The target is DRJ49_02035, an archaeal nucleoside-triphosphatase (the sequence may cover just one domain). Its binding site spans helices, strands and loops, with exposed hydrophobic side chains set among arginines and lysines.

Target sequence: MVTNKIFITGRPGIGKTTCLIKIADILRNEGIDLAGFITTEVRERGRRIGFKLIDIDRSTSSWLAKVGVKSKYRIGKYAVLVEEFEEFLSDTVIPKVENAKVIMVDEIGPMEMLSKKFRDFITYIIPSPKPLVATLHIRARRNFLIDRLMRSIKYELYTLTYENRDRIPLIVSARLKESI

Starting 76-residue minibinder: MMSEDEEEIREELDEQLDDLERRFAPLARRIVRAIEAAGDDEELRARLYRLFDREYDKYAEAEAQLTFLLYPDSFS

This is the structural model for those sequences.
Amino acid sequence: MVTNKIFITGRPGIGKTTCLIKIADILRNEGIDLAGFITTEVRERGRRIGFKLIDIDRSTSSWLAKVGVKSKYRIGKYAVLVEEFEEFLSDTVIPKVENAKVIMVDEIGPMEMLSKKFRDFITYIIPSPKPLVATLHIRARRNFLIDRLMRSIKYELYTLTYENRDRIPLIVSARLKESI
Amino acid sequence: MMSEDEEEIREELDEQLDDLERRFAPLARRIVRAIEAAGDDEELRARLYRLFDREYDKYAEAEAQLTFLLYPDSFS
Repeated sequence: MVTNKIFITGRPGIGKTTCLIKIADILRNEGIDLAGFITTEVRERGRRIGFKLIDIDRSTSSWLAKVGVKSKYRIGKYAVLVEEFEEFLSDTVIPKVENAKVIMVDEIGPMEMLSKKFRDFITYIIPSPKPLVATLHIRARRNFLIDRLMRSIKYELYTLTYENRDRIPLIVSARLKESI
Repeated sequence: MMSEDEEEIREELDEQLDDLERRFAPLARRIVRAIEAAGDDEELRARLYRLFDREYDKYAEAEAQLTFLLYPDSFS
């Protein structure tokens, strides 16, 4: 049985972003068109100052959250820049979806869920026939919308551990190639 | 590795998150059912979608605030 919806979860710091990047590299090296994004922390002098979104093709970046600025939503010390995130989705990610063979999202989590455009995006992508690989925040499946969307489809869920995290990119890449 | 106080606080935050879900889920389901019952009434459906969005925004912000307290290092 082959599914085309794959979710990757695990404790903070286990390497979910690295795992998704490795999957993207494998697929890209085989000429498979991708759309989506990753999220990476930004540090200054050893201190985390925010999080940036990077287009899966690594051509464009934008801020998701940043210290020291104003925004409608402040989560801890971070201003979550929902309008900037929604511009990034509209200008960079969404236009590539139709032609992409696989959609890749890092991360479906509480900051991203502040954006209605992102909620609309996952509401469209998750039940669609498009293959998807997404990382999940450790509590993501407790969220009403995420839970409802995932219950409506067949999917595979991988929980990363130190033991398996080097194998998972190979396994997931093989699964996705079968479903394309 | 956690003190007793830290463990108790984390349990309370986890319970507050669970309470948030328990309060939101019935409201959300009622709005969804109302949208389905509205059929072709585009004006009513639009009002119901706006209501859902407003309630979801409150829920999403509360969830993000509490989740940050529980998992301050997990925003990647």

The binder's first helix packs around target Phe144 and forms salt bridges with target Arg139 and Arg142. Its second helix crosses target Asn143, Leu114 and Ile75, and its closing loop reaches target His137 and Met111. All structures and outcomes here are computed, and none has been measured in the lab. Each mutant is made from, and compared with, the best design so far, called the reference.

## Valine 32 to isoleucine

Against the starting design, the valine 32 to isoleucine mutant wins on predicted affinity. In the first helix, valine only grazes target Arg148, whereas isoleucine packs against both it and target Phe144. Binder Tyr56 also picks up target Met113. The extra carbon probably fills space at the edge of the hydrophobic patch. This mutant becomes the reference.

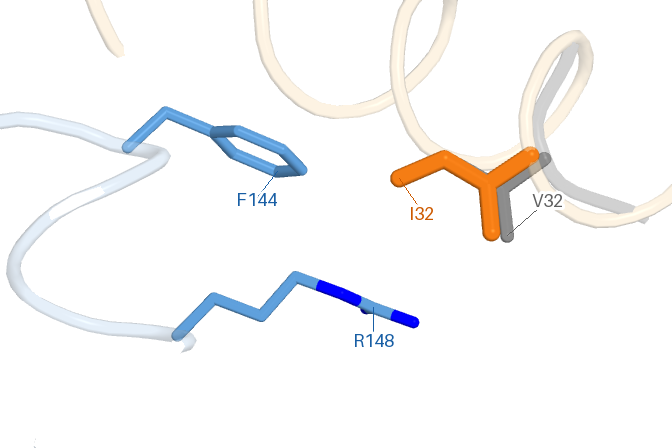
Valine 32 to isoleucine, with the old side chain gray, the new one orange, and target Phe144 and Arg148 blue. Each close-up shows one of several predicted models, with close polar atoms joined by dashes; the text goes by what most predictions agree on, which may be fewer bonds.

## Serine 74 to lysine

Predicted binding after serine 74 to lysine remains comparable, so the reference stays. The loop serine rests on target Pro12 and hydrogen bonds to target His137. Lysine gives up both and only brushes target Arg48, while binder Tyr71 gains contact with target Pro12. The hydrogen bond appears dispensable.

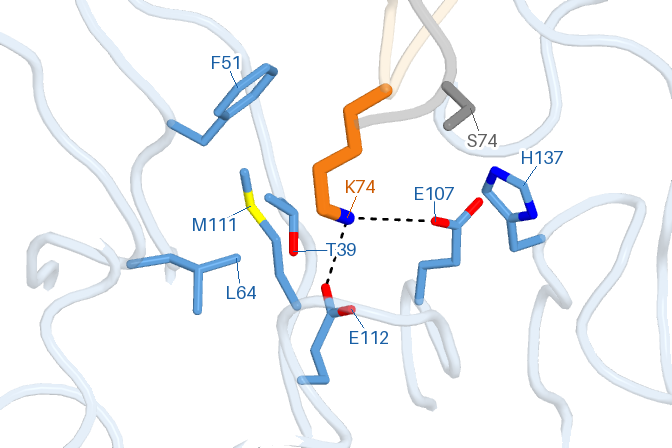
Serine 74 to lysine, with target residues including Glu107, Met111 and His137.

## Glutamate 63 to glutamine

For glutamate 63 to glutamine, computed binding holds steady, and the mutation is not kept. Either side chain reaches from the second helix to pack and hydrogen bond with target Asn143, suggesting that the charge is unnecessary. Binder Asp18 loses its salt bridge to target Arg139, and binder Tyr56 leaves target Met113, without evident cost.

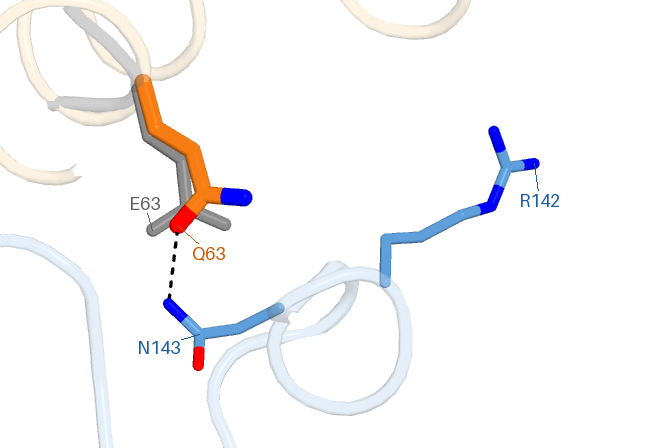
Glutamate 63 to glutamine, beside target Arg142 and Asn143.

## Tyrosine 71 to phenylalanine

Binding after tyrosine 71 to phenylalanine is predicted to be about the same. The loop ring still lies against target Ile138 and Arg139, and adds target Pro12 and His137. The hydroxyl seems to matter little, but the wider contact brings no clear benefit, so tyrosine stays.

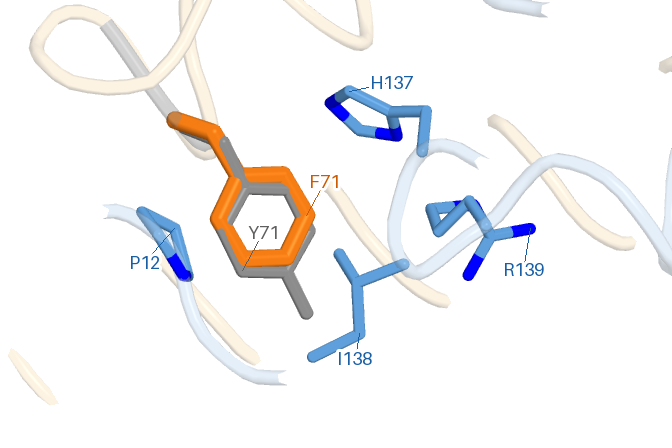
Tyrosine 71 to phenylalanine, among target Pro12, His137, Ile138 and Arg139.

## Aspartate 14 to glutamate

Modelled binding after aspartate 14 to glutamate is on par with the reference, which is retained. Aspartate in the first helix forms a salt bridge with target Arg139, while the longer glutamate hardly meets it. Binder Asp18 also pairs with that arginine, which may cushion the loss.

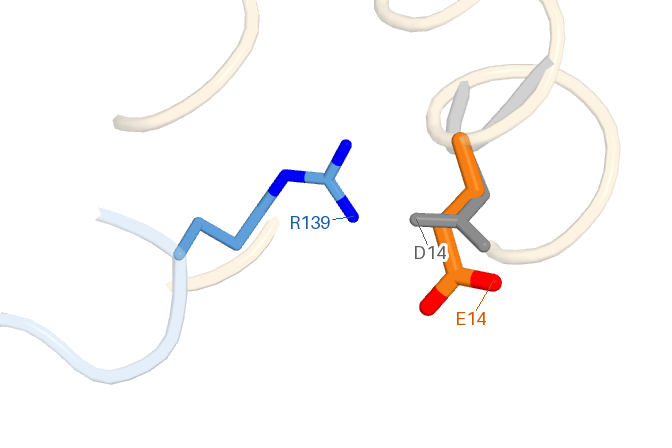
Aspartate 14 to glutamate, next to target Arg139.

## Phenylalanine 24 to tryptophan

When phenylalanine 24 to tryptophan is modelled, the complex is destabilized. Both rings reach target Phe144 from the first helix, but with tryptophan, binder Ile32 loses target Arg148 and binder Tyr56 loses target Met113. The bulkier indole may disturb the fit of its neighbours. Phenylalanine stays.

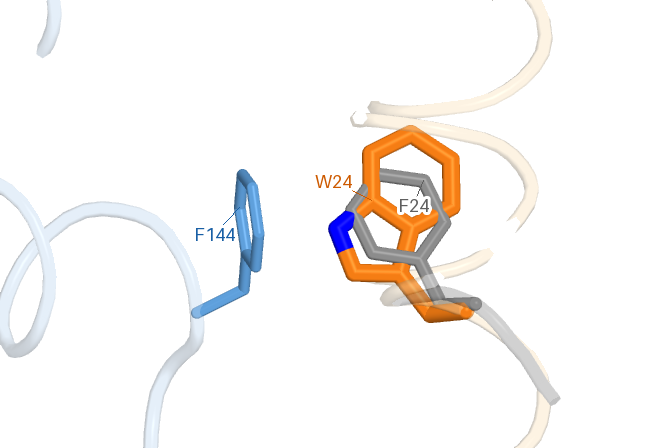
Phenylalanine 24 to tryptophan, against target Phe144.

## Tyrosine 59 to leucine

The tyrosine 59 to leucine mutant ties with the reference on predicted affinity and is set aside. From the second helix, tyrosine packs against target Asn143 and Phe144 and hydrogen bonds to the latter's backbone. Leucine only skims target Asn143. Binder Glu21 takes over from binder Glu63 in packing against that asparagine, so local adjustment may make up for the missing ring.

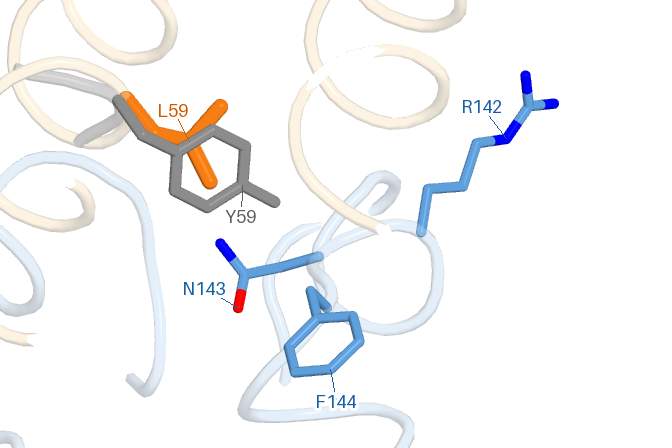
Tyrosine 59 to leucine, near target Arg142, Asn143 and Phe144.

## Phenylalanine 24 to isoleucine

Predicted binding after phenylalanine 24 to isoleucine deteriorates sharply, and the mutation is dropped. Isoleucine still touches target Phe144, but that residue loses its packing with binder Arg29 and its backbone hydrogen bond with binder Tyr59. New salt bridges (binder Glu36 to target Arg148, binder Asp53 to target Arg119) and packing of binder Phe52 against target Leu145 do not compensate.

The contacts alone don't explain so large a loss, since removing binder Tyr59 is tolerated. Taken with the tryptophan result, it suggests that this position needs the size and flat shape of a phenyl ring.

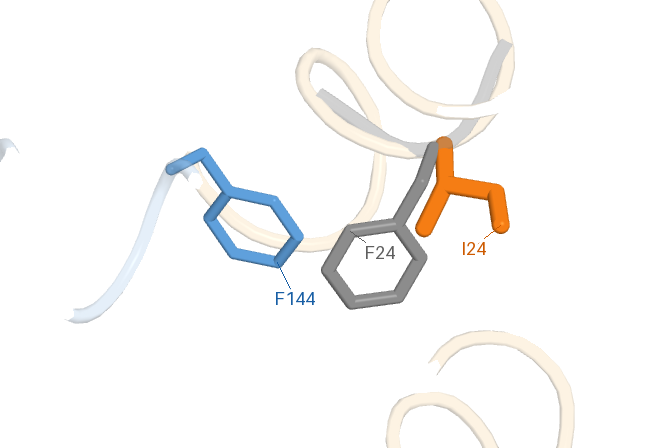
Phenylalanine 24 to isoleucine, against target Phe144.

## Alanine 60 to isoleucine

For alanine 60 to isoleucine, computed binding is lower, so alanine stays. Its methyl group sits against target Leu114, whereas isoleucine meets target Met113 instead. Binder Arg29, Tyr56 and Ala64 lose target Phe144, Met113 and Ile75, respectively. The second helix probably lies too close to the target here to fit a large branched side chain without shifting.

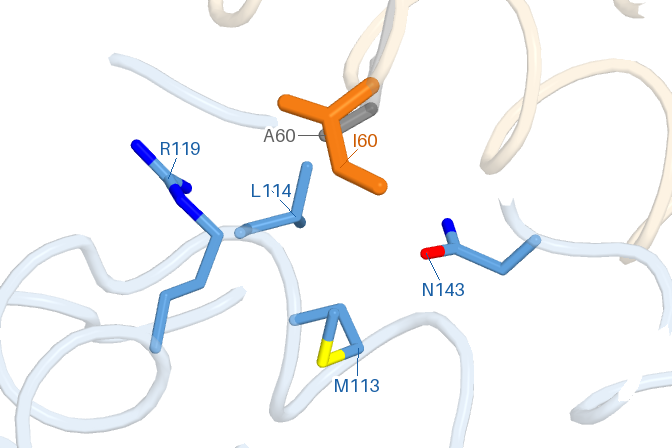
Alanine 60 to isoleucine, with target Met113, Leu114, Arg119 and Asn143.

## Aspartate 57 to glutamate

Binding after aspartate 57 to glutamate is expected to be much the same. This second-helix acid switches its salt bridge from target Arg119 to target Lys72, and binder Tyr56 loses target Met113. One basic partner seems as good as the other, and the reference is unchanged.

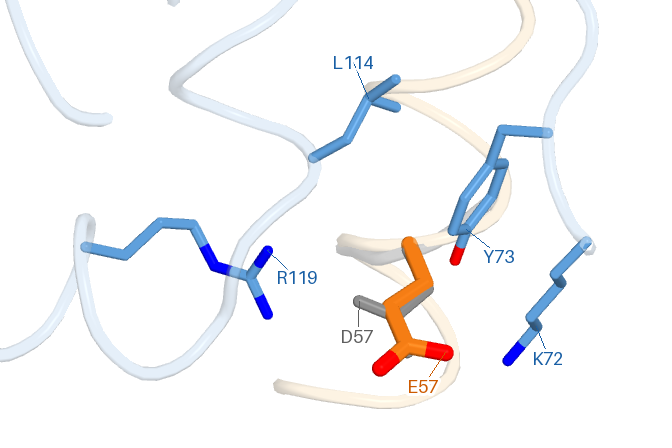
Aspartate 57 to glutamate, with target Lys72, Tyr73, Leu114 and Arg119.

## Aspartate 73 to glutamate

After aspartate 73 to glutamate, predicted binding is level with the reference. The loop aspartate makes only glancing contact with target Pro12 and Arg48, and glutamate reaches far enough to pack against the proline. That small peripheral contact apparently adds little, so the mutation is not carried forward.

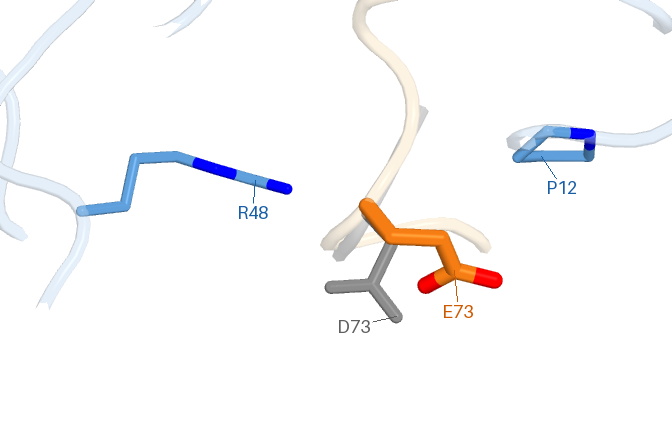
Aspartate 73 to glutamate, near target Pro12 and Arg48.

## Phenylalanine 75 to leucine

Modelling phenylalanine 75 to leucine leaves the stability of the complex essentially unaffected. The loop phenylalanine touches target Phe51, Ile75, Pro110 and Met111, and leucine keeps only the methionine. Binder Tyr71 gains target Pro12. The phenylalanine stays, though it may contribute less than its contacts suggest.

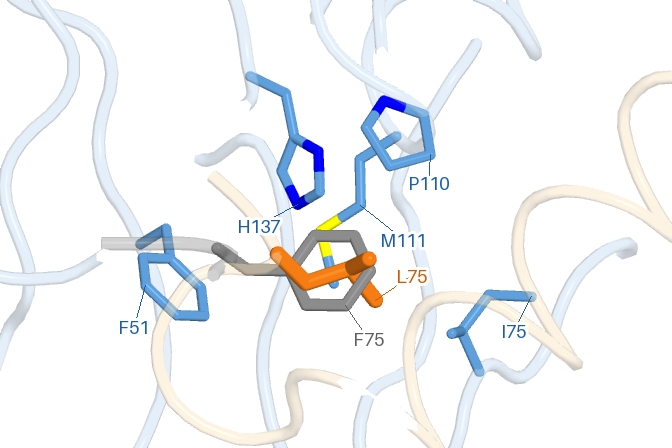
Phenylalanine 75 to leucine, among target Phe51, Ile75, Pro110 and Met111.

## Isoleucine 32 to methionine

Against the reference, the isoleucine 32 to methionine mutant ties on computed affinity. Methionine preserves the packing with target Phe144 and Arg148, although binder Arg29 loses target Phe144 and binder Tyr56 loses target Met113. Hydrophobic reach beyond that of valine seems to matter more than exact shape. Isoleucine is retained.

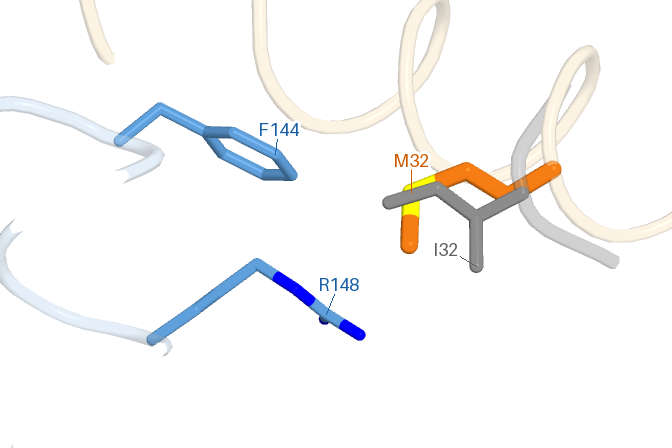
Isoleucine 32 to methionine, beside target Phe144 and Arg148.

## Serine 74 to histidine

Modelled binding after serine 74 to histidine remains comparable, and serine stays. Histidine keeps the contact with target Pro12 but loses the hydrogen bond to target His137. As with lysine, this points to a permissive loop position.

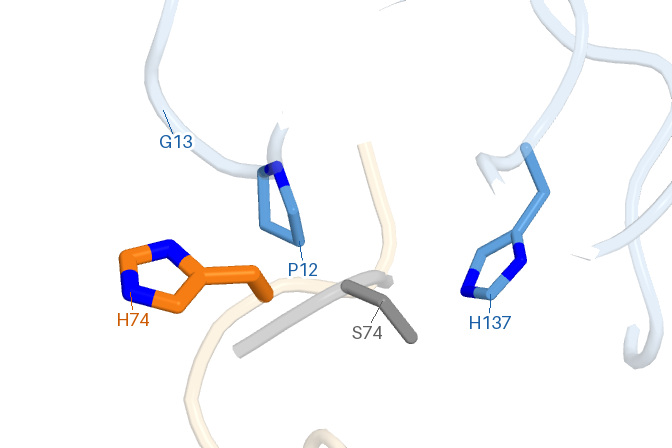
Serine 74 to histidine, near target Pro12, Gly13 and His137.

## Phenylalanine 75 to arginine

For phenylalanine 75 to arginine, predicted binding is steady, so the reference stands. Arginine keeps target Phe51 and Met111 but leaves target Ile75 and Pro110. It packs and hydrogen bonds with target Thr39 and forms salt bridges with target Glu107 and Glu112, while binder Ser76 gains a hydrogen bond to target Arg48. The cost of stripping water from these charged groups may cancel what their pairing earns.

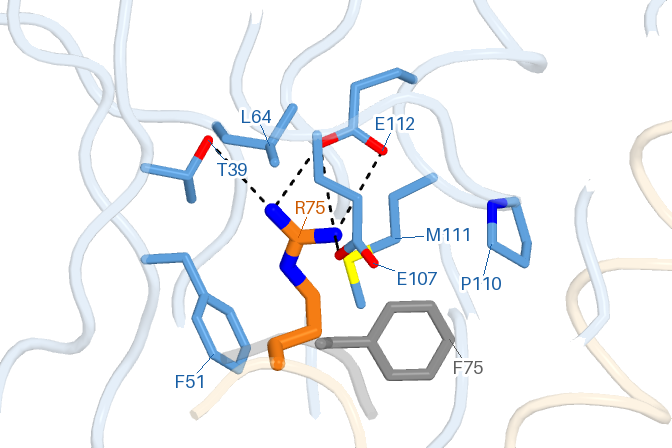
Phenylalanine 75 to arginine, with target Thr39, Phe51, Glu107, Met111 and Glu112.

## Leucine 17 to aspartate

Binding after leucine 17 to aspartate is predicted to be weaker, and leucine stays. In the first helix, leucine packs against target Arg139. Aspartate instead forms salt bridges with target Arg139 and Arg142, but binder Asp18 loses its own bridge to the former, and binder Phe68 loses target Tyr78. The new acid likely competes with its neighbour for the same arginines while removing useful nonpolar cover.

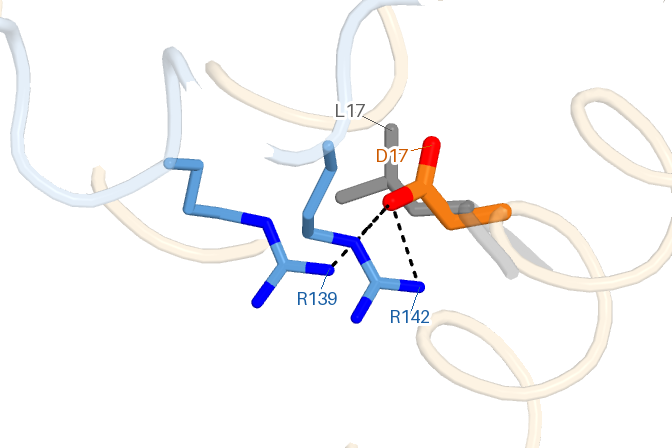
Leucine 17 to aspartate, beside target Arg139 and Arg142.

## Glutamate 21 to phenylalanine

Computed binding after glutamate 21 to phenylalanine is better than that of the reference. The first-helix glutamate hydrogen bonds to the backbone of target Phe144. Phenylalanine trades that bond for packing across target Arg142, Asn143 and Phe144. It plausibly extends the hydrophobic cluster around binder Phe24 and avoids partly burying a charge. The mutation is kept.

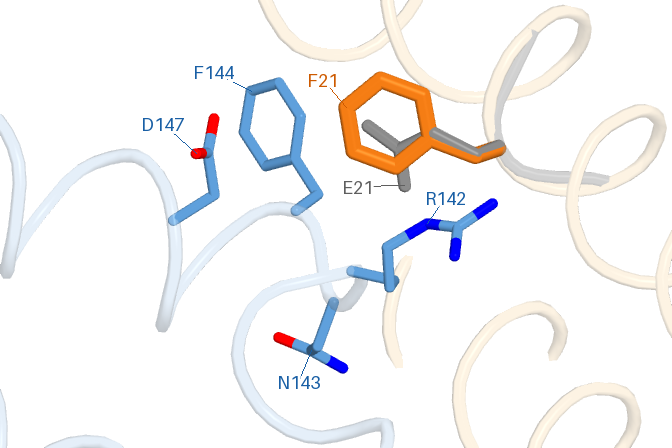
Glutamate 21 to phenylalanine, with target Arg142, Asn143, Phe144 and Asp147.

## What the target wants

The best design overall carries valine 32 to isoleucine and glutamate 21 to phenylalanine. It is predicted to bind better than the start, and its interface is modelled with confidence.

Final sequence: MMSEDEEEIREELDEQLDDLFRRFAPLARRIIRAIEAAGDDEELRARLYRLFDREYDKYAEAEAQLTFLLYPDSFS

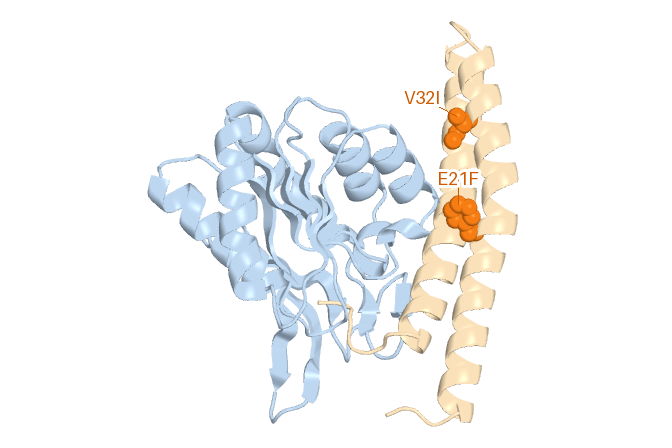
The final complex, with the target pale blue, the binder pale orange and the mutated side chains as orange spheres.

The predictions favor well-fitted hydrophobic packing around target Phe144. On the binder, that means phenylalanine at 21 and 24 and isoleucine or methionine at 32. They also favor a small residue at binder position 60, facing target Leu114, and a nonpolar one at 17, against target Arg139.

The binder's closing loop and its positions 14, 57, 59 and 63 tolerate the substitutions tried, without predicted gain. The changes to avoid are a larger ring or, especially, a branched aliphatic side chain at 24, bulk at 60, and another acid at 17. Although the site is rich in charge, none of the mutants that form new salt bridges improves predicted binding.